A lysine projects from a helix of the target, a SKP1-like protein from Arachis, offering a charged tip and a long hydrocarbon stem amid tyrosines and isoleucines. The binder facing it is a helical minibinder of 71 residues. Nothing here is measured: every structure and every effect on binding comes from a computational prediction.

Target sequence: MDKWPSSNLMGSPLKKIMLCSSEKEIFSVEEQVMVQHSVIINNMIEDGSYNHEESKIPLDCVDSKTLKKVIDYCTHHTHHHNDNQEDLEAWDAQFLNVDSNGLYDLLMAANYLEIRNLLDLIYGTIKNMIKGKKIDEIRRIFNIKDHGFTPEEEEQNRKEYPHFY

Starting binder sequence: MLRFLRRFFRRSDSSSGSRSIRRLRRRAQRNLFRFLEDISEDDDDSPAVVLFAEYLAARIDRKFDKLAERR

In silico complex, binder last:
């Protein structure tokens, strides 16, 4: 037990990686922040396919607004992981104080980047938002105007799920 | 709840686009399925939950259809 690694005591330089949004905006982020939370980015770094001098990680299905929020989530949870549970929960609640389209965009980004903790947070928030609600309440909360059901499809849904209407 | 999941999988049988887009679609579907399993343990997860899940599944599917069309 006397061969403890001493590399952390030497203050290794903080590496940055470049993320490229669908709008071609570049975000320079600490490598550890993304690697700790995104399986996809961690795998790219471990595979040796990312070159810090030349490479950008294209995130073609994540717009700049959403990517900034993903980075904020990962940054907070990397640097504040030792906060007490109440403070972490309060921050997460404020972080997800967004409209339904913002929530959907975050969900798709977390899926794309395989950020399990963010996925679980978003789905947990959705569960609380829909619990005990009627269909019309859910349509209002999520601004659902038309999800593609024809009157015939709605009638079939009422027939197939009669006790839910 | 399980009948809704069968409808969701039937709609996703049309697999177009690149292998990477199909893989991302399957990941989104698995994550939605995991969520639906989690909420199925609550007695309060009623018909509104089922219809919302169909809405979300359709929205996800449409997103990947559009991504597949770019190629």
């Amino acid at each position: 037990m006397d061969k403890w690694p001493s590399s952390n005591l030497m203050g290794s330089p903080l590496k940055k990686i470049m993320l490229c949004s669908s709008e071609k905006e570049i975000f320079s982020v600490e490598e550890q922040v993304m690697v700790q939370h995104s399986v996809i980015i961690n795998n790219m770094i471990e595979d040796g396919s990312y070159n810090h001098e030349e490479s950008k990680i294209p995130l073609d299905c994540v717009d700049s607004k959403t990517l900034k929020k993903v980075i904020d989530y990962c940054t907070h949870h990397t640097h504040h992981h030792n906060d007490n549970q109440e403070d972490l929960e309060a921050w997460d609640a404020q972080f997800l104080n967004v409209d339904s389209n913002g929530l959907y965009d975050l969900l798709m980004a977390a899926n794309y980047l395989e950020i399990r903790n963010l996925l679980d947070l978003i789905y947990g928030t959705i569960k609380n938002m829909i619990k005990g609600k009627k269909i019309d309440e859910i349509r209002r909360i999520f601004n659902i105007k038309d999800h593609g059901f024809t009157p015939e499809e709605e009638e079939q849904n009422r027939k197939e799920y009669p006790h839910f209407y | 709840m399980l009948r809704f999941l069968r409808r969701f999988f039937r709609r996703s049988d049309s697999s177009s686009g690149s292998r990477s887009i199909r893989r991302l679609r399957r990941r989104a579907q698995r994550n939605l399925f995991r969520f639906l399993e989690d909420i199925s343990e609550d007695d309060d997860d009623s018909p509104a939950v089922v219809l919302f899940a169909e809405y979300l599944a359709a929205r996800i599917d449409r997103k990947f259809d559009k991504l597949a069309e770019r190629r």

The lysine is the target's K127. In the starting model, binder helix 2 runs from the target's Y112 past Y123 to K127, while helix 3 lies along I135, F142, Y104 and M108. Below, substitutions and "positions" always refer to the binder, and residues named by letter and number belong to the target unless marked as the binder's.

## Mutant 1

F to Y at position 35, with L to V at position 51, is a large predicted loss for binding relative to the starting design.

The binder's F35, in helix 2, rests against Y123, I126 and K127, but tyrosine keeps only Y123. Its hydroxyl may suit this largely nonpolar spot poorly. Valine at 51, in helix 3, retains I135 and adds F149. The binder shifts, losing hydrogen bonds to N111 and Y104 and the salt bridge from its D38 to K127. Neither substitution is kept.

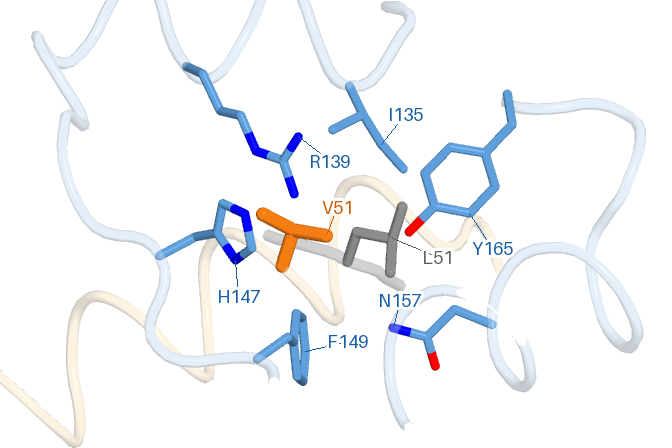
L to V at position 51 near I135, R139 and F149, with the old side chain gray, the new one orange and target residues blue. The close-ups each come from a single predicted structure, whose polar contacts are dashed; the text counts only contacts that most of the models share.

## Mutant 2

The binder receives F to L at position 4, F to L at position 35 and E to F at position 54. The predicted outcome is a steep decline in binding.

Leucine at 35 is hydrophobic, yet it too holds only Y123, and the binder's D38 again loses K127. This suggests that shape matters as well as greasiness. New contacts, from position 4 to Y161 and from position 54 to F149 and N157, do not rescue the mutant, and the starting design stays.

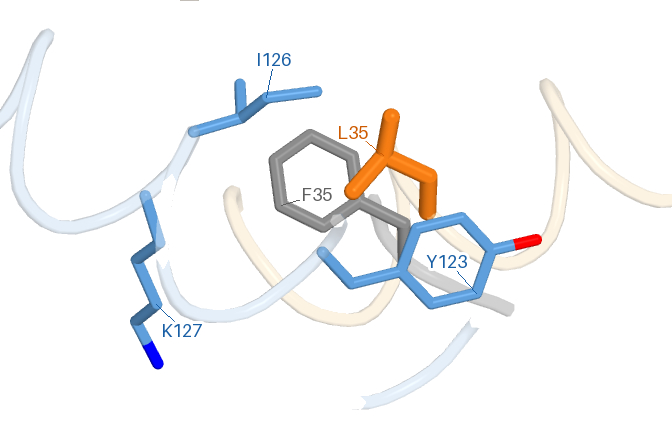
F to L at position 35, with Y123, I126 and K127.

## Mutant 3

With R to P at position 7, D to E at position 44 and K to H at position 63 applied, predicted binding is enhanced.

Positions 7 and 44 make no lasting target contact before or after. In helix 3, the lysine at 63 only grazes C61, Y104 and M108, whereas histidine settles against M108. A compact ring may suit methionine better than a flexible charged chain, though its share of the gain is not isolated. All three substitutions are carried forward as the best design so far.

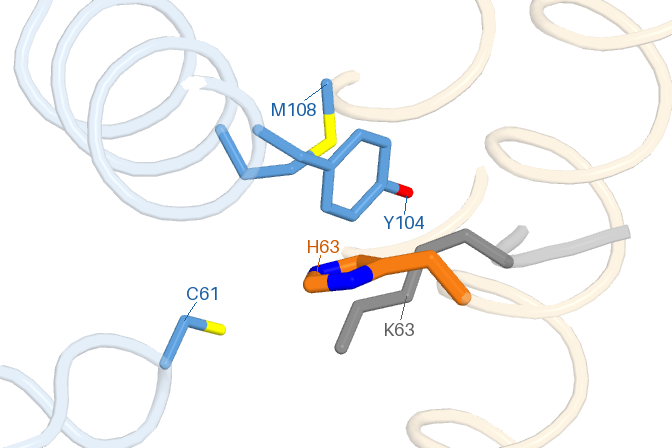
K to H at position 63, with C61, Y104 and M108.

## Mutant 4

Predicted affinity for A to V at position 48, F to A at position 52 and Y to H at position 55 is essentially unaltered.

The binder's F52 sits among I126, I130, I138 and F142, and alanine reaches only I130. Meanwhile, valine at 48 turns glancing contacts into packing against K134, I135, I138 and F164. Histidine at 55 keeps F142 and I144 and adds a hydrogen bond to the F142 backbone. These gains along helix 3 may offset the missing ring. Nothing is carried forward.

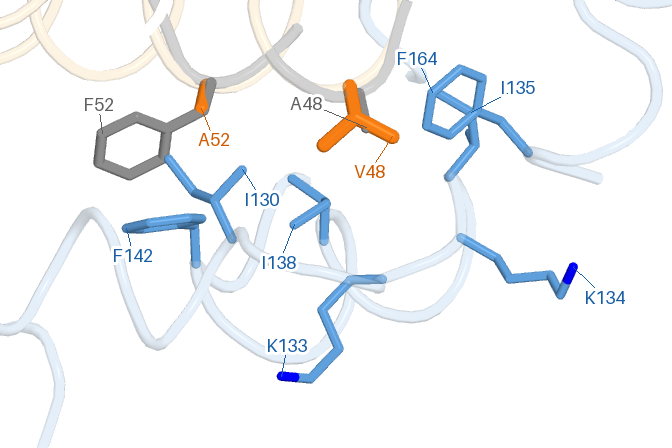
A to V at position 48 and F to A at position 52, with I130, I135, I138, F142 and F164.

## Mutant 5

Against the best design so far, A to M at position 48 with E to I at position 54 is predicted to bind much worse.

Methionine extends to K133, K134 and I138, and isoleucine meets F149. Elsewhere, the binder's N31 loses its hydrogen bond to R116 and its L56 leaves Y104. The long methionine might displace helix 3 where the shorter valine fits, but the contacts do not settle the cause. The mutant is dropped.

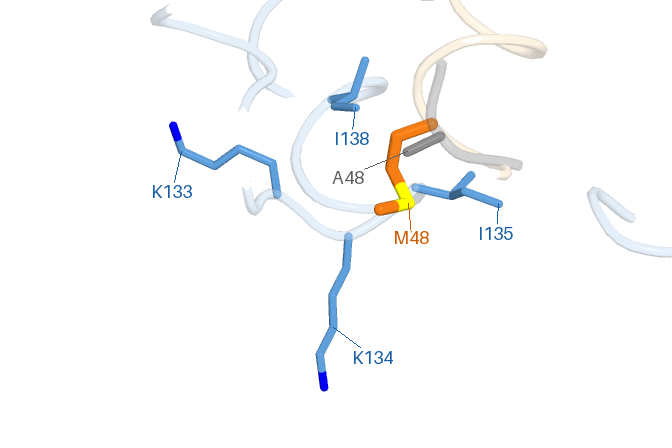
A to M at position 48, with K133, K134, I135 and I138, and the old binder laid onto the new pose.

## Mutant 6

Combining F to M at position 35, Y to W at position 55 and R to V at position 59 is a large loss for modelled binding.

Methionine at 35 gives up I126 and K127. Tryptophan at 55 touches the same F142 and I144 as tyrosine. Valine at 59 stays against Y104 but loses the arginine's hydrogen bonds to N101 and Y104. Both helices surrender interactions, so either could be responsible, and none of this is kept.

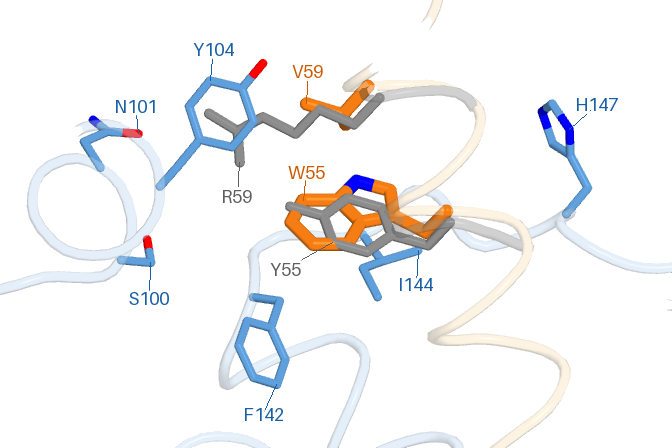
Y to W at position 55 and R to V at position 59, with N101, Y104, F142 and I144.

## Mutant 7

The substitutions are M to Y at position 1, L to Q at position 24 and L to M at position 56. The computed outcome is no real change in binding.

Glutamine at 24, in helix 2, still lies against Y112 and adds a backbone hydrogen bond with N111, while the binder's R27 loses its bond to the Y112 backbone. That looks like an even trade. Methionine at 56 keeps Y104 but not L107, and position 1 stays off the interface. The best design so far stands.

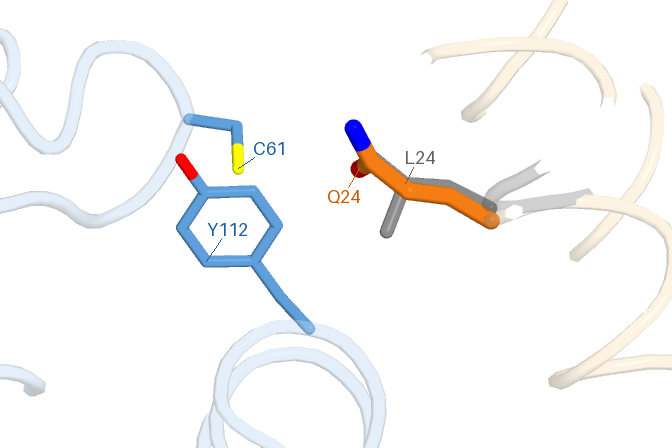
L to Q at position 24, with C61 and Y112.

## Mutant 8

With A to L at position 28, V to L at position 50 and F to D at position 64 applied, binding is expected to be sharply reduced.

The binder's A28 lies close enough to N111 for a backbone hydrogen bond. Leucine loses it, perhaps because its bulk pushes the helix away. Position 50 keeps F149, while aspartate at 64 abandons light contacts with M108 and N111. The binder moves, parting its D42 from K127 and its H63 from M108. The mutant is discarded.

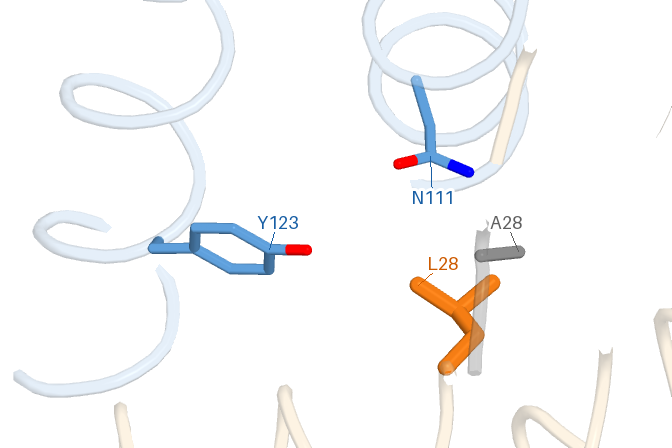
A to L at position 28, with N111 and Y123.

## Mutant 9

For L to Q at position 24, R to T at position 34 and F to I at position 35, predicted affinity is heavily compromised.

Glutamine makes the same trade as before. Threonine removes a positive charge near R116, which should in principle help. Isoleucine at 35, however, holds only Y123, and the binder's D38 and N31 lose K127 and R116 respectively. A new salt bridge from the binder's D42 to K131 apparently does not compensate, and nothing is retained.

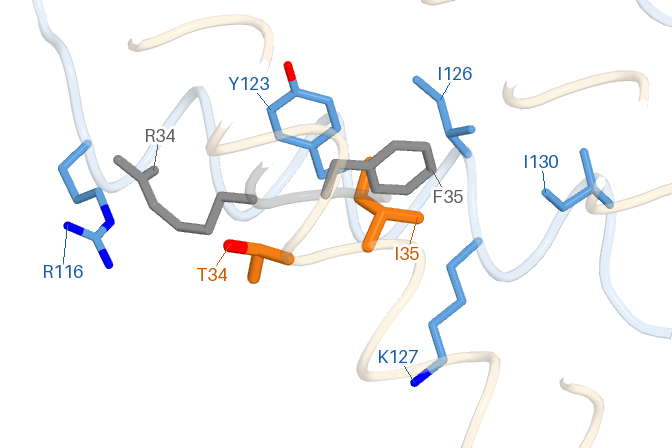
F to I at position 35 and R to T at position 34, with R116, Y123, I126 and K127.

## Mutant 10

Set beside the best design so far, L to F at position 51, F to A at position 52 and Y to H at position 55 give worse predicted binding.

The ring at 51 adds I144 and H147, but alanine at 52 again vacates the hydrophobic cluster. Unlike mutant 4, this one lacks valine at 48, and its histidine touches only I144, without the hydrogen bond. The missing ring at 52 may therefore go uncompensated, or the larger residue at 51 may fit poorly. The mutant is set aside.

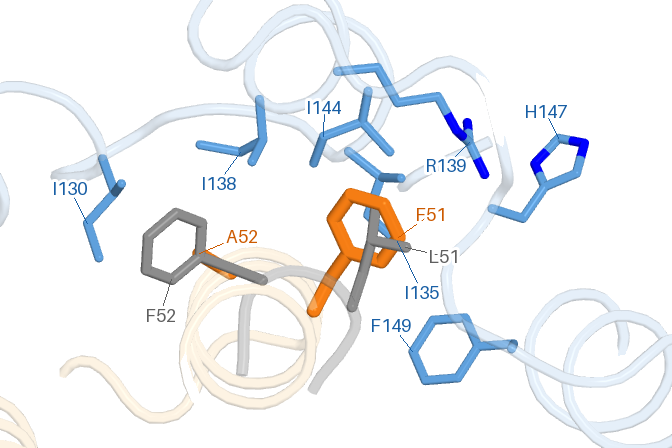
L to F at position 51 and F to A at position 52, with I130, I135, I138, I144 and H147.

## Mutant 11

L to Q at position 24, with I to V at position 39 and V to M at position 50, is binding-neutral in the prediction.

Glutamine repeats its exchange of hydrogen bonds. Valine at 39 still leans on K127, suggesting that a smaller branched side chain can cover the lysine's stem. Methionine at 50 only brushes F149, at no evident net cost. The best design so far is unchanged.

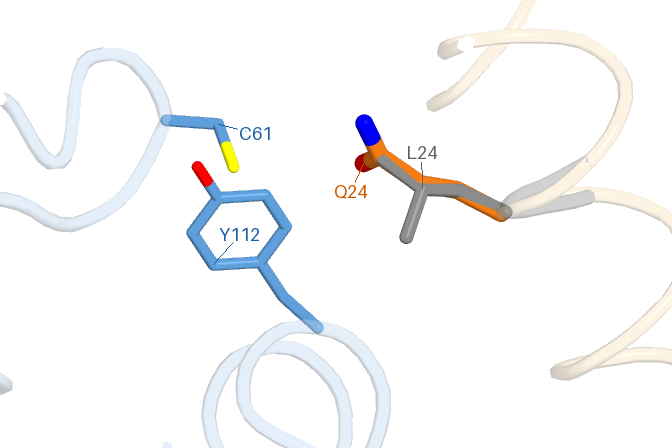
L to Q at position 24, with the target's C61 and Y112.

## Mutant 12

The binder takes L to Q at position 24 and D to I at position 43. The predicted outcome for binding is an improvement.

Aspartate at 43, in the loop between helices 2 and 3, has no stable partner. Isoleucine there lies against I130, K127 and K131, plausibly covering the lysines' hydrocarbon stems, and the binder's D38 now also nestles against K127. Glutamine behaves as it does in the neutral mutants 7 and 11, so isoleucine is the likelier contributor, though it is not tested alone. Both substitutions are carried forward.

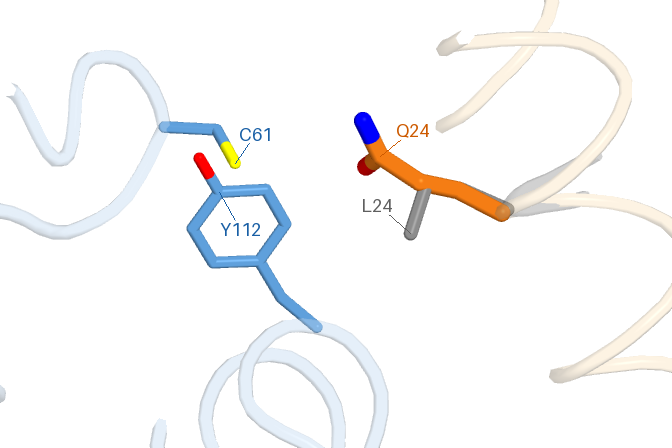
L to Q at position 24, shown beside C61 and Y112.

## Mutant 13

With F to K at position 35, A to D at position 48 and E to L at position 54 applied, modelled binding is greatly reduced.

Lysine at 35 forms a salt bridge with D120 and keeps Y123, but leaves I126 and K127, and the binder's D38 also loses K127. Aspartate at 48 hydrogen-bonds to the I135 backbone, although it places a charge beside a hydrophobic side chain. Leucine at 54 reaches F149 and Y161. The new polar bonds seem a poor exchange for the ring's packing, and the mutant is dropped.

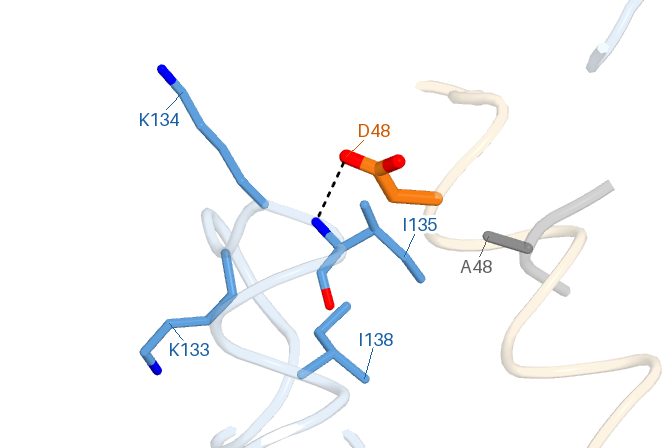
A to D at position 48, with K133, K134, I135 and I138.

## Mutant 14

Predicted affinity for L to R at position 2, N to Y at position 31 and Y to H at position 55 is improved.

Asparagine at 31, in helix 2, hydrogen-bonds to N111 and R116. Tyrosine gives up those bonds and lies across L119 and Y123, probably burying more nonpolar surface. The binder's R34 no longer sits near the like-charged R116, its I39 gains I130 and its L51 gains I144. Position 55 keeps I144, and position 2 remains off the interface. The tyrosine is the plausible but unisolated cause, and all three substitutions enter the best design so far.

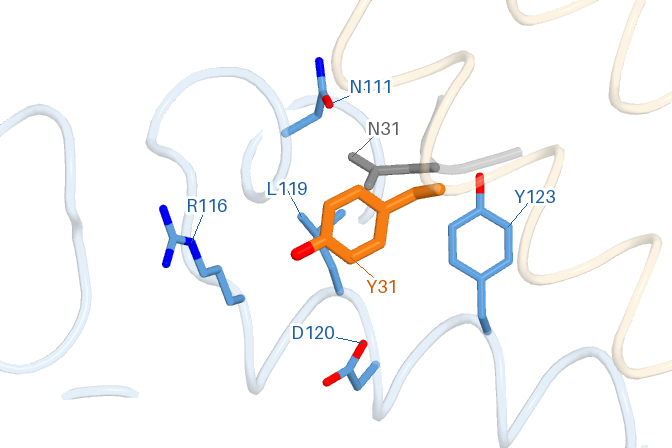
N to Y at position 31, with N111, R116, L119 and Y123.

## Mutant 15

Compared with the best design so far, L to I at position 32, L to M at position 51 and F to W at position 52 are predicted to bind far worse.

Position 32 still only skims Y123, and methionine at 51 adds I138 and H147. Tryptophan at 52 loses I138, while the binder's I39 and I43 both come off I130. The larger ring may wedge the helices away from that residue, though the other substitutions could contribute. None is kept.

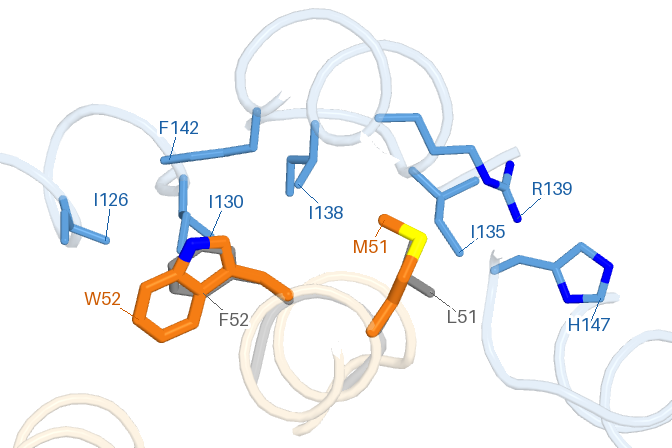
L to M at position 51 and F to W at position 52, with I126, I130, I135, I138 and F142.

## Mutant 16

The combination of L to Q at position 32, E to A at position 44 and I to V at position 60 is a predicted loss for binding.

Glutamine at 32 remains marginal to Y123, and valine at 60 settles on M108. The binder's E44 has by now come to rest on F164, a contact that alanine loses, though positions 47 and 48 pick it up. The binder's I43 leaves I130 and its F52 leaves I138, hinting at looser central packing. The mutant is not adopted.

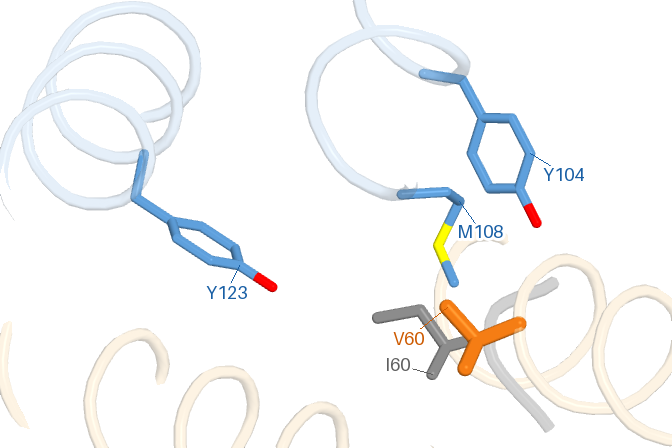
I to V at position 60, with Y104, M108 and Y123.

## Mutant 17

The substitutions are L to I at position 32 and I to H at position 39. The computed outcome is a severe decline in binding.

Histidine keeps K127 but loses I130, and the binder's I43 comes away from I130 and K131. The binder's R34 also returns to the vicinity of R116. A polar ring probably suits this spot less well than isoleucine or valine. However, isoleucine at 32, which loses its faint touch on Y123, also appears in mutant 15 and may share the blame. Neither is kept.

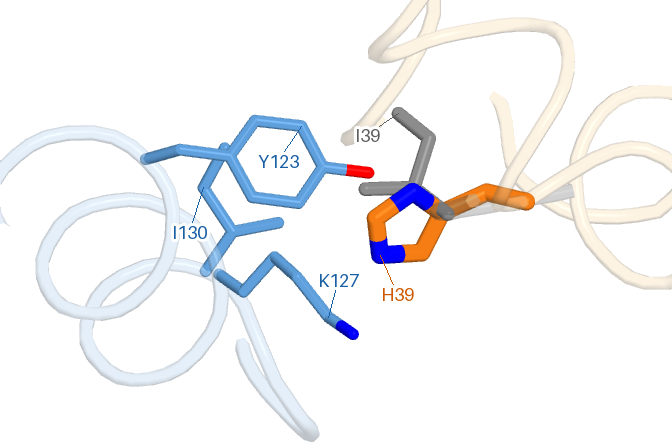
I to H at position 39, with Y123, K127 and I130.

## What the target wants

The best design overall is mutant 14, which also carries the substitutions of mutants 3 and 12. It is predicted to bind far better than the start, with a confidently modelled interface.

Final binder sequence: MRRFLRPFFRRSDSSSGSRSIRRQRRRAQRYLFRFLEDISEDIEDSPAVVLFAEHLAARIDRHFDKLAERR

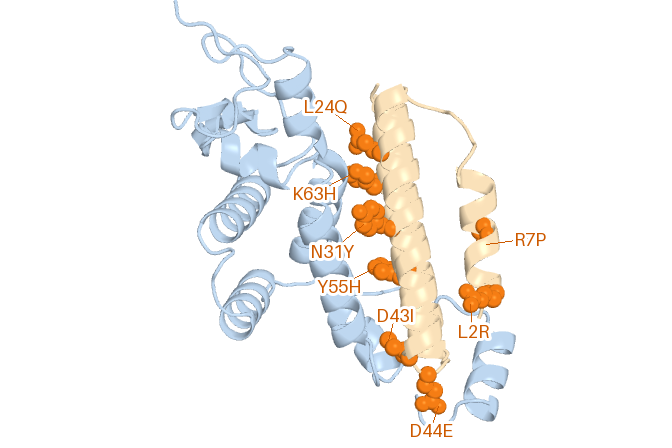
The final complex, with the target pale blue, the binder pale orange and side chains that differ from the start as orange spheres.

The predictions favor a hydrophobic center on helix 2 and the following loop. Phenylalanine at 35 spans Y123, I126 and K127; every replacement loses the latter two and belongs to a much poorer mutant, although always alongside other substitutions. Tyrosine at 31 covers L119 and Y123, and branched aliphatic residues at 39 and 43 cover K127 and I130, with aspartates at 38 and 42 pairing with the lysine's charge.

On helix 3, the models favor leucine at 51 and phenylalanine at 52 for the surface around I135, I138 and F142, although alanine at 52 is tolerated in one combination. Position 48 appears to suit alanine or valine, and 55 histidine or tyrosine. Arginine at 59 bonds to N101 and Y104, and histidine at 63 rests on M108. Near N111, the favored arrangement is a small residue at 28, with arginine at 27 pairing with E114.

The predictions argue against replacing the ring at 35 and, more tentatively, against extra bulk at 28 or 52, a long or charged residue at 48, histidine at 39, substitutions at 32 and hydrophobic residues at 54. New contacts at the edges generally fail to improve predicted binding when the packing around K127 and I130 loosens.